The target is an XRE family transcriptional regulator from Bacteroidales.

Target sequence: MTITQDGINITKRFFEAIEILRLDKYIRGVQTFTRNHGINYWNMMTIRKEPDKHILKPEYILWLCDDYNISLEWIMNGNGMFYKSKHNHD

Starting binder: SSELANKIQKMFSQFANAFDEAVNESEDDDEAIEELEKFADKGFDILERFMEAMRNGSDDADYSEIVKELEELMEEFEEFIARRKAKKQ

Every structure and outcome here is a computed prediction; no binding has been measured.

## Candidate 1

What follows from mutating the binder's phenylalanine 12 to aspartate, isoleucine 33 to leucine and phenylalanine 44 to arginine? Phe12, in helix 1, rests on target Trp42. In helix 2, Ile33 meets target Gln31, and Phe44 covers target Trp42, Met45, Thr46 and Lys49.

The mutations are predicted to impair binding severely, so the starting design remains the parent, the best design so far. No reliable pose emerges, but charged groups probably replace the rings around target Trp42 poorly.

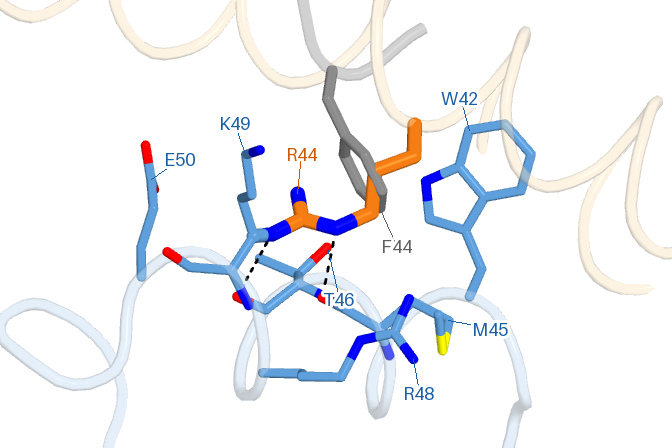
Phenylalanine 44 to arginine near target Trp42, Met45 and Lys49, with the old side chain gray, the new one orange and target residues blue. The close-ups each come from a single predicted structure, whose polar contacts are dashed; some don't hold up in repeat predictions, and the text doesn't count them.

## Candidate 2

In binder helix 2, Ala40 lies against target Trp42, Gly43 grazes it, and Glu48 sits near the like-charged target Glu50. What if we mutate alanine 40 to serine, glycine 43 to asparagine and glutamate 48 to leucine?

This is predicted to impair binding greatly, and the binder's placement becomes uncertain. Polar groups beside the tryptophan may cost more than removing a repulsion gains.

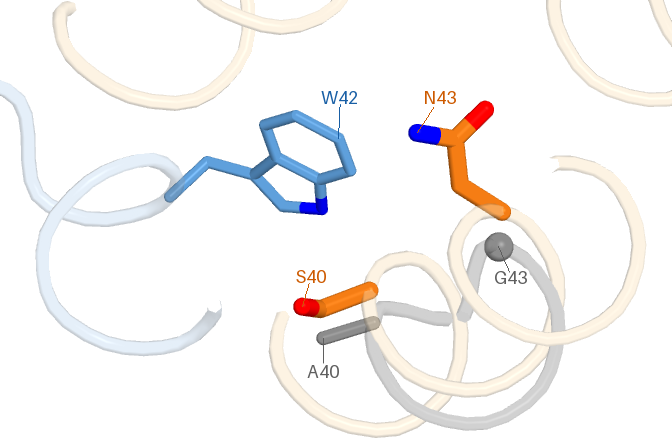
Alanine 40 to serine and glycine 43 to asparagine beside target Trp42.

## Candidate 3

How does the binder fare with phenylalanine 12 to tryptophan, glutamate 27 to serine and phenylalanine 44 to methionine? Both phenylalanines touch target Trp42, while Glu27, in the loop after helix 1, forms a salt bridge with target Arg35.

The combination is predicted to impair binding. Trp12 and Met44 still touch target Trp42, but Met44 misses target Lys49, and Ser27 trades the salt bridge for a backbone hydrogen bond to target Arg28. The binder shifts, gaining salt bridges elsewhere but losing its Asp20 contacts with target Asn40 and Tyr41, which may matter more.

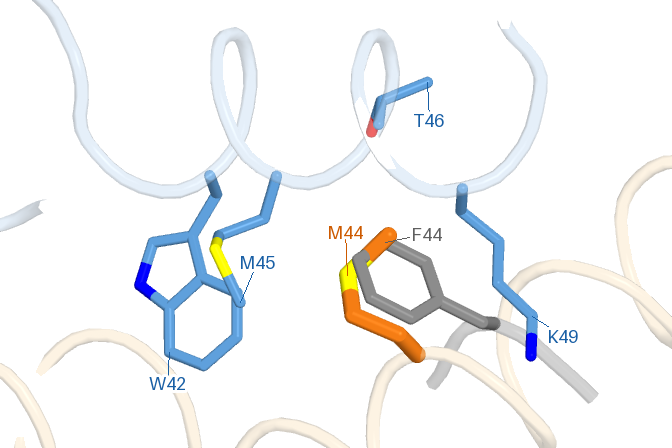
Phenylalanine 44 to methionine with target Trp42, Met45, Thr46 and Lys49.

## Candidate 4

Binder Asn24, late in helix 1, and Glu27 both hold target Arg35, and binder Leu47, in helix 2, brushes target Trp42. What comes of asparagine 24 to tryptophan, glutamate 27 to threonine and leucine 47 to isoleucine?

Together they are predicted to impair binding. With no dependable pose, the cause is unclear, though the arginine loses an acidic partner and may be crowded by the new ring.

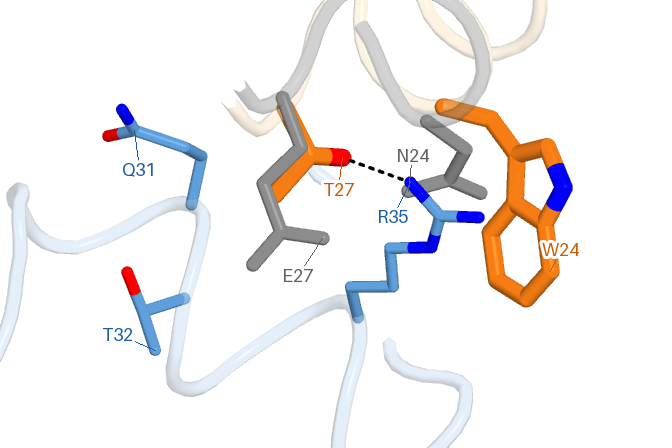
Glutamate 27 to threonine and asparagine 24 to tryptophan near target Gln31, Thr32 and Arg35.

## Candidate 5

What is the effect of isoleucine 33 to methionine, glutamate 37 to aspartate and glutamate 75 to alanine? In binder helix 2, Ile33 touches target Gln31 and Glu37 hydrogen-bonds to target Tyr41. Glu75, in helix 3, has no lasting target contact.

This candidate is predicted to improve binding and becomes the parent. Met33 reaches target Tyr41 as well as Gln31, Asp37 keeps the hydrogen bond, and Ala75 stays out of contact. Binder Glu27 adds a backbone hydrogen bond to target Gln31. Methionine's longer, flexible chain plausibly fills space beside the tyrosine, although no mutation is tested alone.

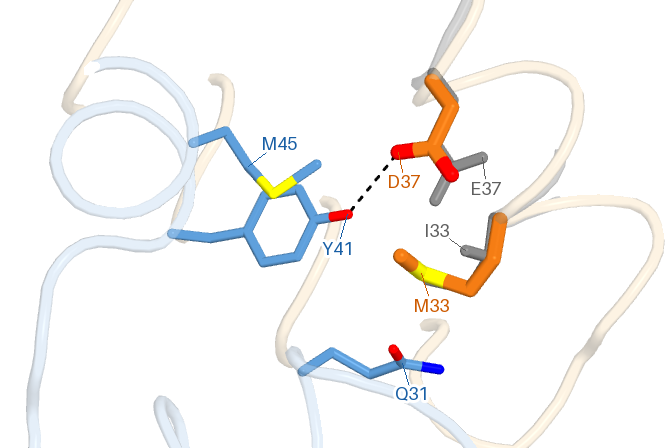
Isoleucine 33 to methionine and glutamate 37 to aspartate with target Gln31, Tyr41 and Met45.

## Candidate 6

The parent's Asn24 and Glu27 engage target Arg35, and its Phe44 covers the patch around target Trp42 and Met45. What do asparagine 24 to leucine, glutamate 27 to arginine and phenylalanine 44 to leucine do?

They are predicted to impair binding sharply, leaving no trustworthy pose. Arg27 would put positive charge beside the target's arginine, and Leu44 would offer less surface than the ring.

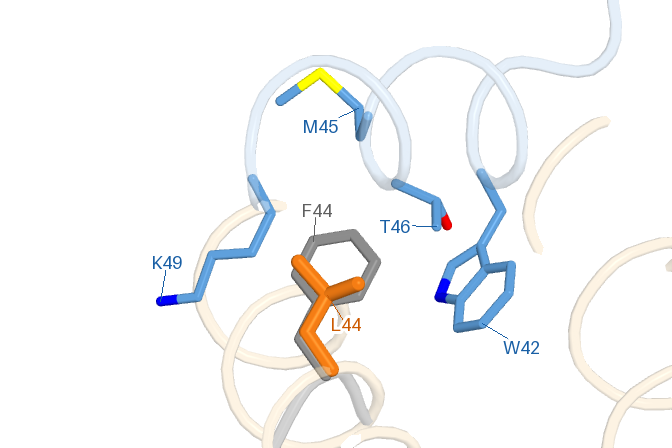
Phenylalanine 44 to leucine, laid onto the parent's pose, with target Trp42, Met45, Thr46 and Lys49.

## Candidate 7

What about glutamate 27 to arginine, alanine 40 to lysine and leucine 47 to phenylalanine? Binder Glu27 contacts target Gln31 and Arg35, while binder Ala40 and, faintly, Leu47 touch target Trp42.

These mutations are predicted to impair binding heavily. The complex is too uncertain to read, but likely burdens are repulsion from target Arg35 and a lysine charge pressed against the tryptophan.

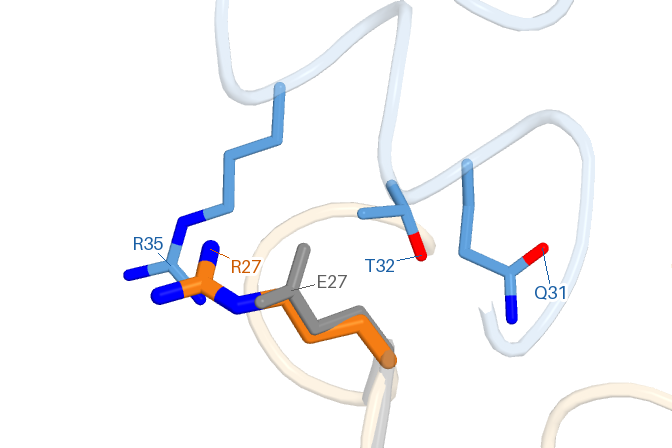
Glutamate 27 to arginine, laid onto the parent's pose, with target Gln31, Thr32 and Arg35.

## Candidate 8

Binder Asp20, in helix 1, touches target Asn40 and hydrogen-bonds to the backbone of target Tyr41. In the binder's loop, Asp28 makes a backbone hydrogen bond to target Arg28, and binder Ala40 meets target Trp42. How do aspartate 20 to asparagine, aspartate 28 to glutamate and alanine 40 to leucine fare?

They are predicted to improve binding greatly, and all pass into the new parent. Asn20 keeps the old contacts without a charge, Glu28 now lies against target Arg28, and Leu40 spans target Trp42 and Met45. Binder Glu27 gains a hydrogen bond to target Thr32, and binder Glu48 is no longer close to target Glu50. Fuller nonpolar packing at position 40 would fit the earlier results with serine and lysine, but the credit belongs to the set.

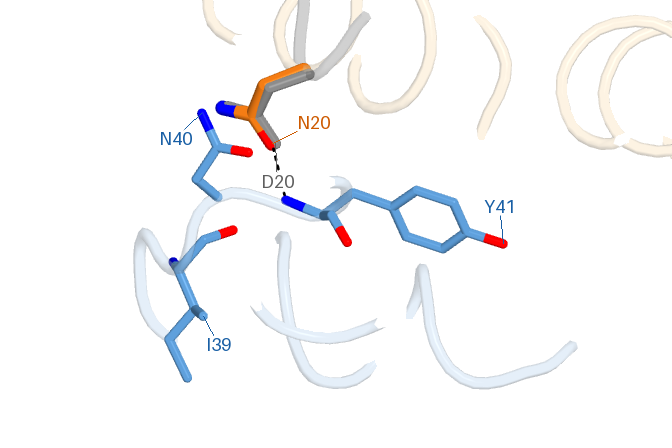
Aspartate 20 to asparagine beside target Ile39, Asn40 and Tyr41.

## Candidate 9

What happens with asparagine 20 to glutamine, asparagine 24 to alanine and phenylalanine 44 to tyrosine? In the parent, Asn20 holds target Asn40 and Tyr41, Asn24 holds target Arg35, and Phe44 covers the patch around target Trp42.

The set is predicted to impair binding severely. Gln20 only skims the target, and Ala24 loses steady contact. Tyr44 hydrogen-bonds to target Glu50 and His54 but leaves Trp42 and Met45, and binder Phe12 and Ala16 also lose their packing against the tryptophan. The new polar bonds apparently cannot repay these losses.

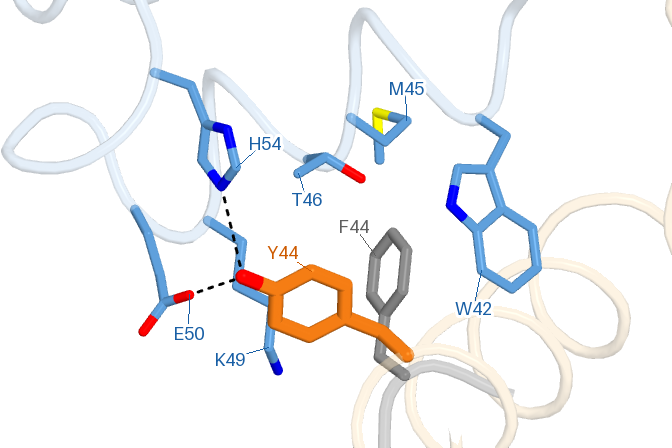
Phenylalanine 44 to tyrosine with target Trp42, Met45, Glu50 and His54.

## Candidate 10

Binder Phe12 touches target Trp42, Met33 lies against target Gln31 and Tyr41, and Asp37 hydrogen-bonds to that tyrosine. What results from phenylalanine 12 to tryptophan, methionine 33 to glutamine and aspartate 37 to phenylalanine?

This candidate is predicted to impair binding greatly and cannot be placed reliably. Phenylalanine cannot supply the side-chain hydrogen bond, and glutamine is more polar than methionine, so the hold on target Tyr41 probably suffers.

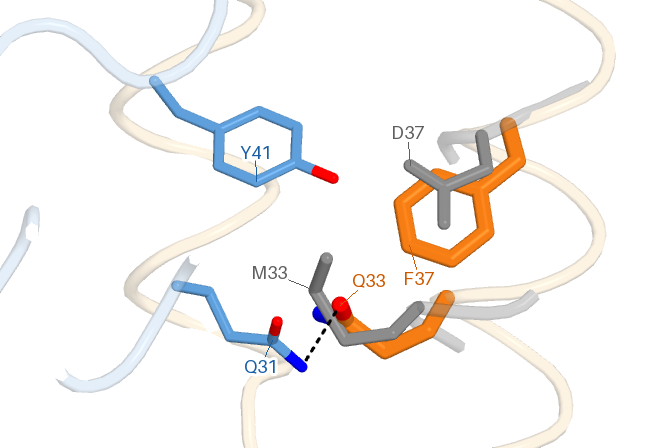
Methionine 33 to glutamine and aspartate 37 to phenylalanine near target Gln31 and Tyr41.

## Candidate 11

How does the binder respond to phenylalanine 12 to asparagine, alanine 16 to methionine and glutamate 28 to proline? Phe12 and Ala16, in helix 1, touch target Trp42. Ala16 also makes a backbone hydrogen bond to target Asn40, and Glu28 rests on target Arg28.

The changes are predicted to impair binding strongly. Asn12 hardly reaches the tryptophan, Met16 touches it but loses the hydrogen bond, and Pro28 disengages. Binder Asn24 moves from target Arg35 to the backbone of target Ile39. A lost ring, added bulk and a stiffer loop may each contribute.

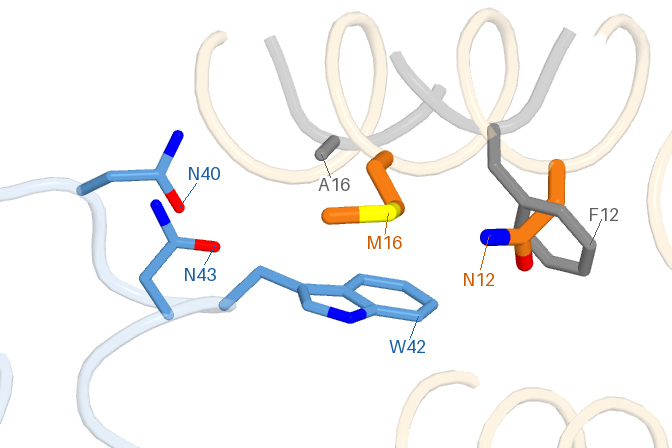
Alanine 16 to methionine and phenylalanine 12 to asparagine with target Asn40, Trp42 and Asn43.

## Candidate 12

With binder Phe12 and Ala16 against target Trp42, and binder Asn24 against target Arg35, what follows from phenylalanine 12 to leucine, alanine 16 to glycine and asparagine 24 to tyrosine?

The trio is predicted to impair binding by a wide margin. Tyr24 keeps the arginine contacts and adds a hydrogen bond to the backbone of target Ile39, but Leu12 loses steady contact and Gly16 scarcely meets the target. The smaller residues probably leave the tryptophan poorly covered, and glycine may loosen the helix.

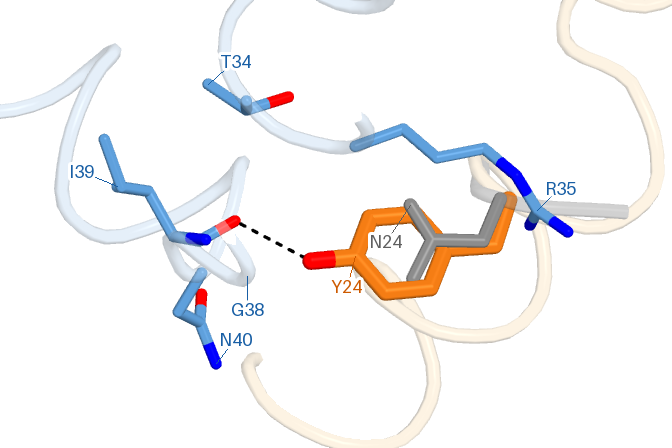
Asparagine 24 to tyrosine near target Arg35, Ile39 and Asn40.

## Candidate 13

What do phenylalanine 19 to tyrosine, valine 23 to isoleucine and leucine 47 to isoleucine bring? In binder helix 1, Phe19 touches target Tyr41 and Trp42, and Val23 touches the same tyrosine. Binder Leu47 grazes the tryptophan.

Though conservative, they are predicted to impair binding. Tyr19 and Ile23 keep their partners and Ile47 settles against target Trp42, so these contacts do not explain the result. Binder Phe12 and Met33 lose their packing on target Trp42 and Tyr41 respectively, suggesting that extra bulk disturbs the neighbouring fit.

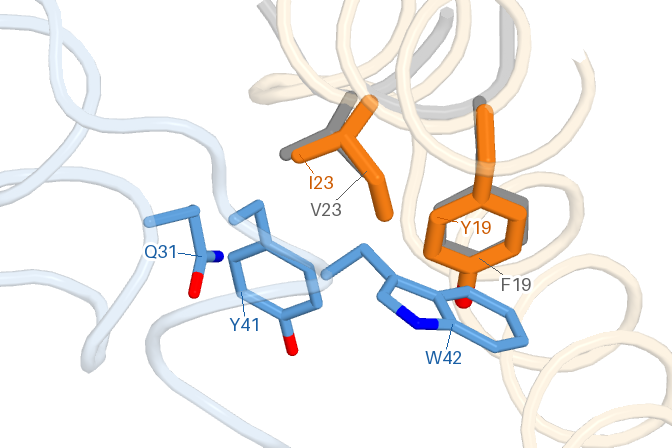
Phenylalanine 19 to tyrosine and valine 23 to isoleucine with target Gln31, Tyr41 and Trp42.

## Candidate 14

Binder Phe19 and Val23 share target Tyr41, while binder Gly43 lightly touches target Trp42. What is the result of phenylalanine 19 to isoleucine, valine 23 to phenylalanine and glycine 43 to tyrosine?

This rearrangement is predicted to impair binding severely, and no credible pose remains. Large rings at formerly small positions may collide with the target's aromatic pair.

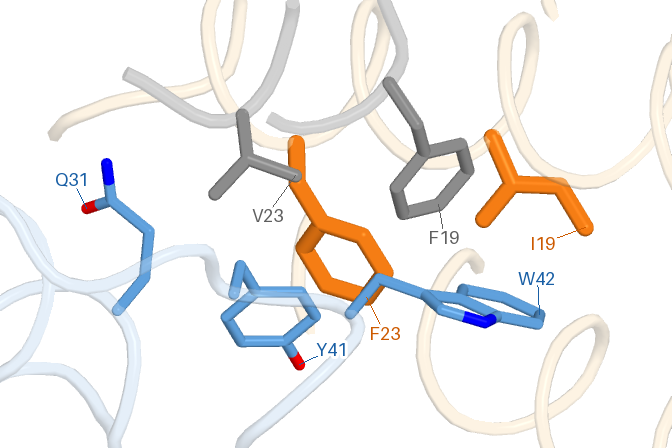
Valine 23 to phenylalanine and phenylalanine 19 to isoleucine with target Gln31, Tyr41 and Trp42.

## Candidate 15

What if binder helix 2 takes aspartate 30 to tyrosine, methionine 33 to glutamate and leucine 47 to aspartate? Asp30 forms a salt bridge with target Arg28, Met33 touches target Gln31 and Tyr41, and Leu47 brushes target Trp42.

The mutations are predicted to impair binding. Tyr30 leans on target Arg28, Glu33 takes over the salt bridge, and Asp47 makes no lasting contact. Binder Glu27 loses hydrogen bonds to target Gln31 and Thr32. Relocating the salt bridge seems not to compensate for those bonds and methionine's packing.

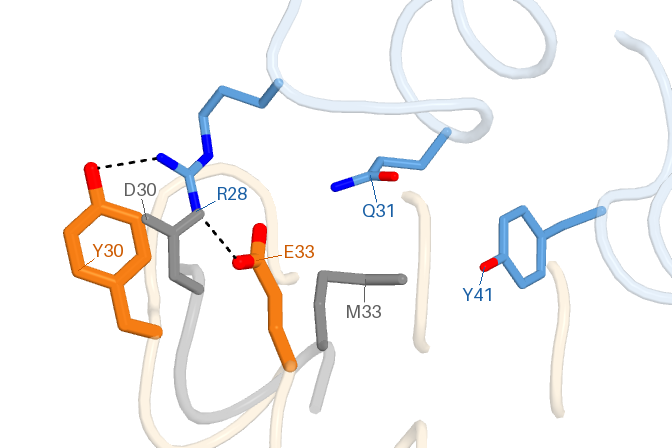
Methionine 33 to glutamate and aspartate 30 to tyrosine near target Arg28, Gln31 and Tyr41.

## Candidate 16

Binder Glu27 contacts target Gln31 and Thr32 and forms a salt bridge with target Arg35. In binder helix 2, Phe39 and Met54 have no stable target contact. What comes of glutamate 27 to alanine, phenylalanine 39 to leucine and methionine 54 to valine?

The set is predicted to improve binding and is kept. Ala27 retains the backbone hydrogen bond to target Gln31 and still touches target Arg35. Binder Glu28 takes over the salt bridge and adds a backbone hydrogen bond to target Arg28. A small residue may let the loop settle better, though Leu39 and Val54, still out of contact, could act through the fold.

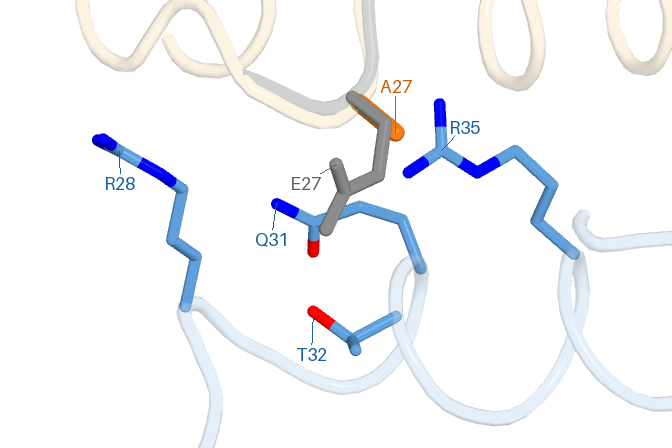
Glutamate 27 to alanine with target Arg28, Gln31, Thr32 and Arg35.

## What the target wants

Candidate 16 is the best design overall. It combines the mutations of candidates 5, 8 and 16, which together are predicted to improve binding greatly over the start.

Final binder: SSELANKIQKMFSQFANAFNEAVNESAEDDEAMEELDKLLDKGFDILERFMEAVRNGSDDADYSEIVKELEELMAEFEEFIARRKAKKQ

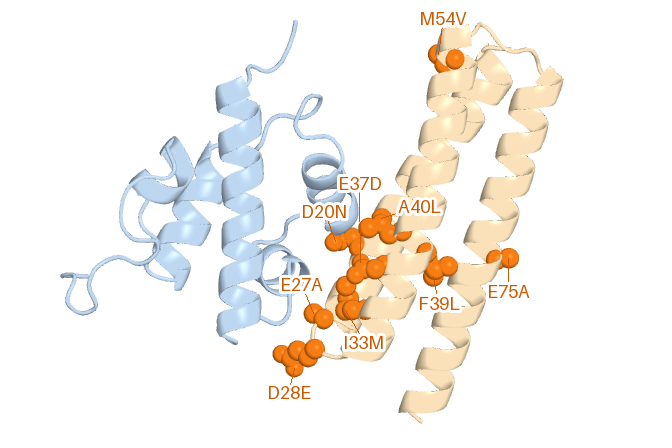
The final complex, with the target pale blue, the binder pale orange and side chains that differ from the start as orange spheres.

The predictions favor a close nonpolar fit around target Trp42: phenylalanines at binder positions 12, 15, 19 and 44, a small alanine at 16, and a leucine at 40 that also reaches target Met45. Around target Tyr41, they favor packing from binder Phe19, Val23 and Met33, with hydrogen bonds from binder Asp37 and, to the tyrosine's backbone, Asn20. Target Arg28 and Arg35 suit acidic partners, here binder Asp30 and Glu28, supported by binder Asn24 and Ala27.

Because mutations always come in groups, the cautions are inferences. The predictions disfavor charged or polar replacements around target Trp42, arginine at binder position 27, extra bulk at 23 or 43, and giving up binder Phe12, Asn24 or Phe44. They also weigh against gaining hydrogen bonds or salt bridges at the expense of contact with the target's Tyr41 and Trp42.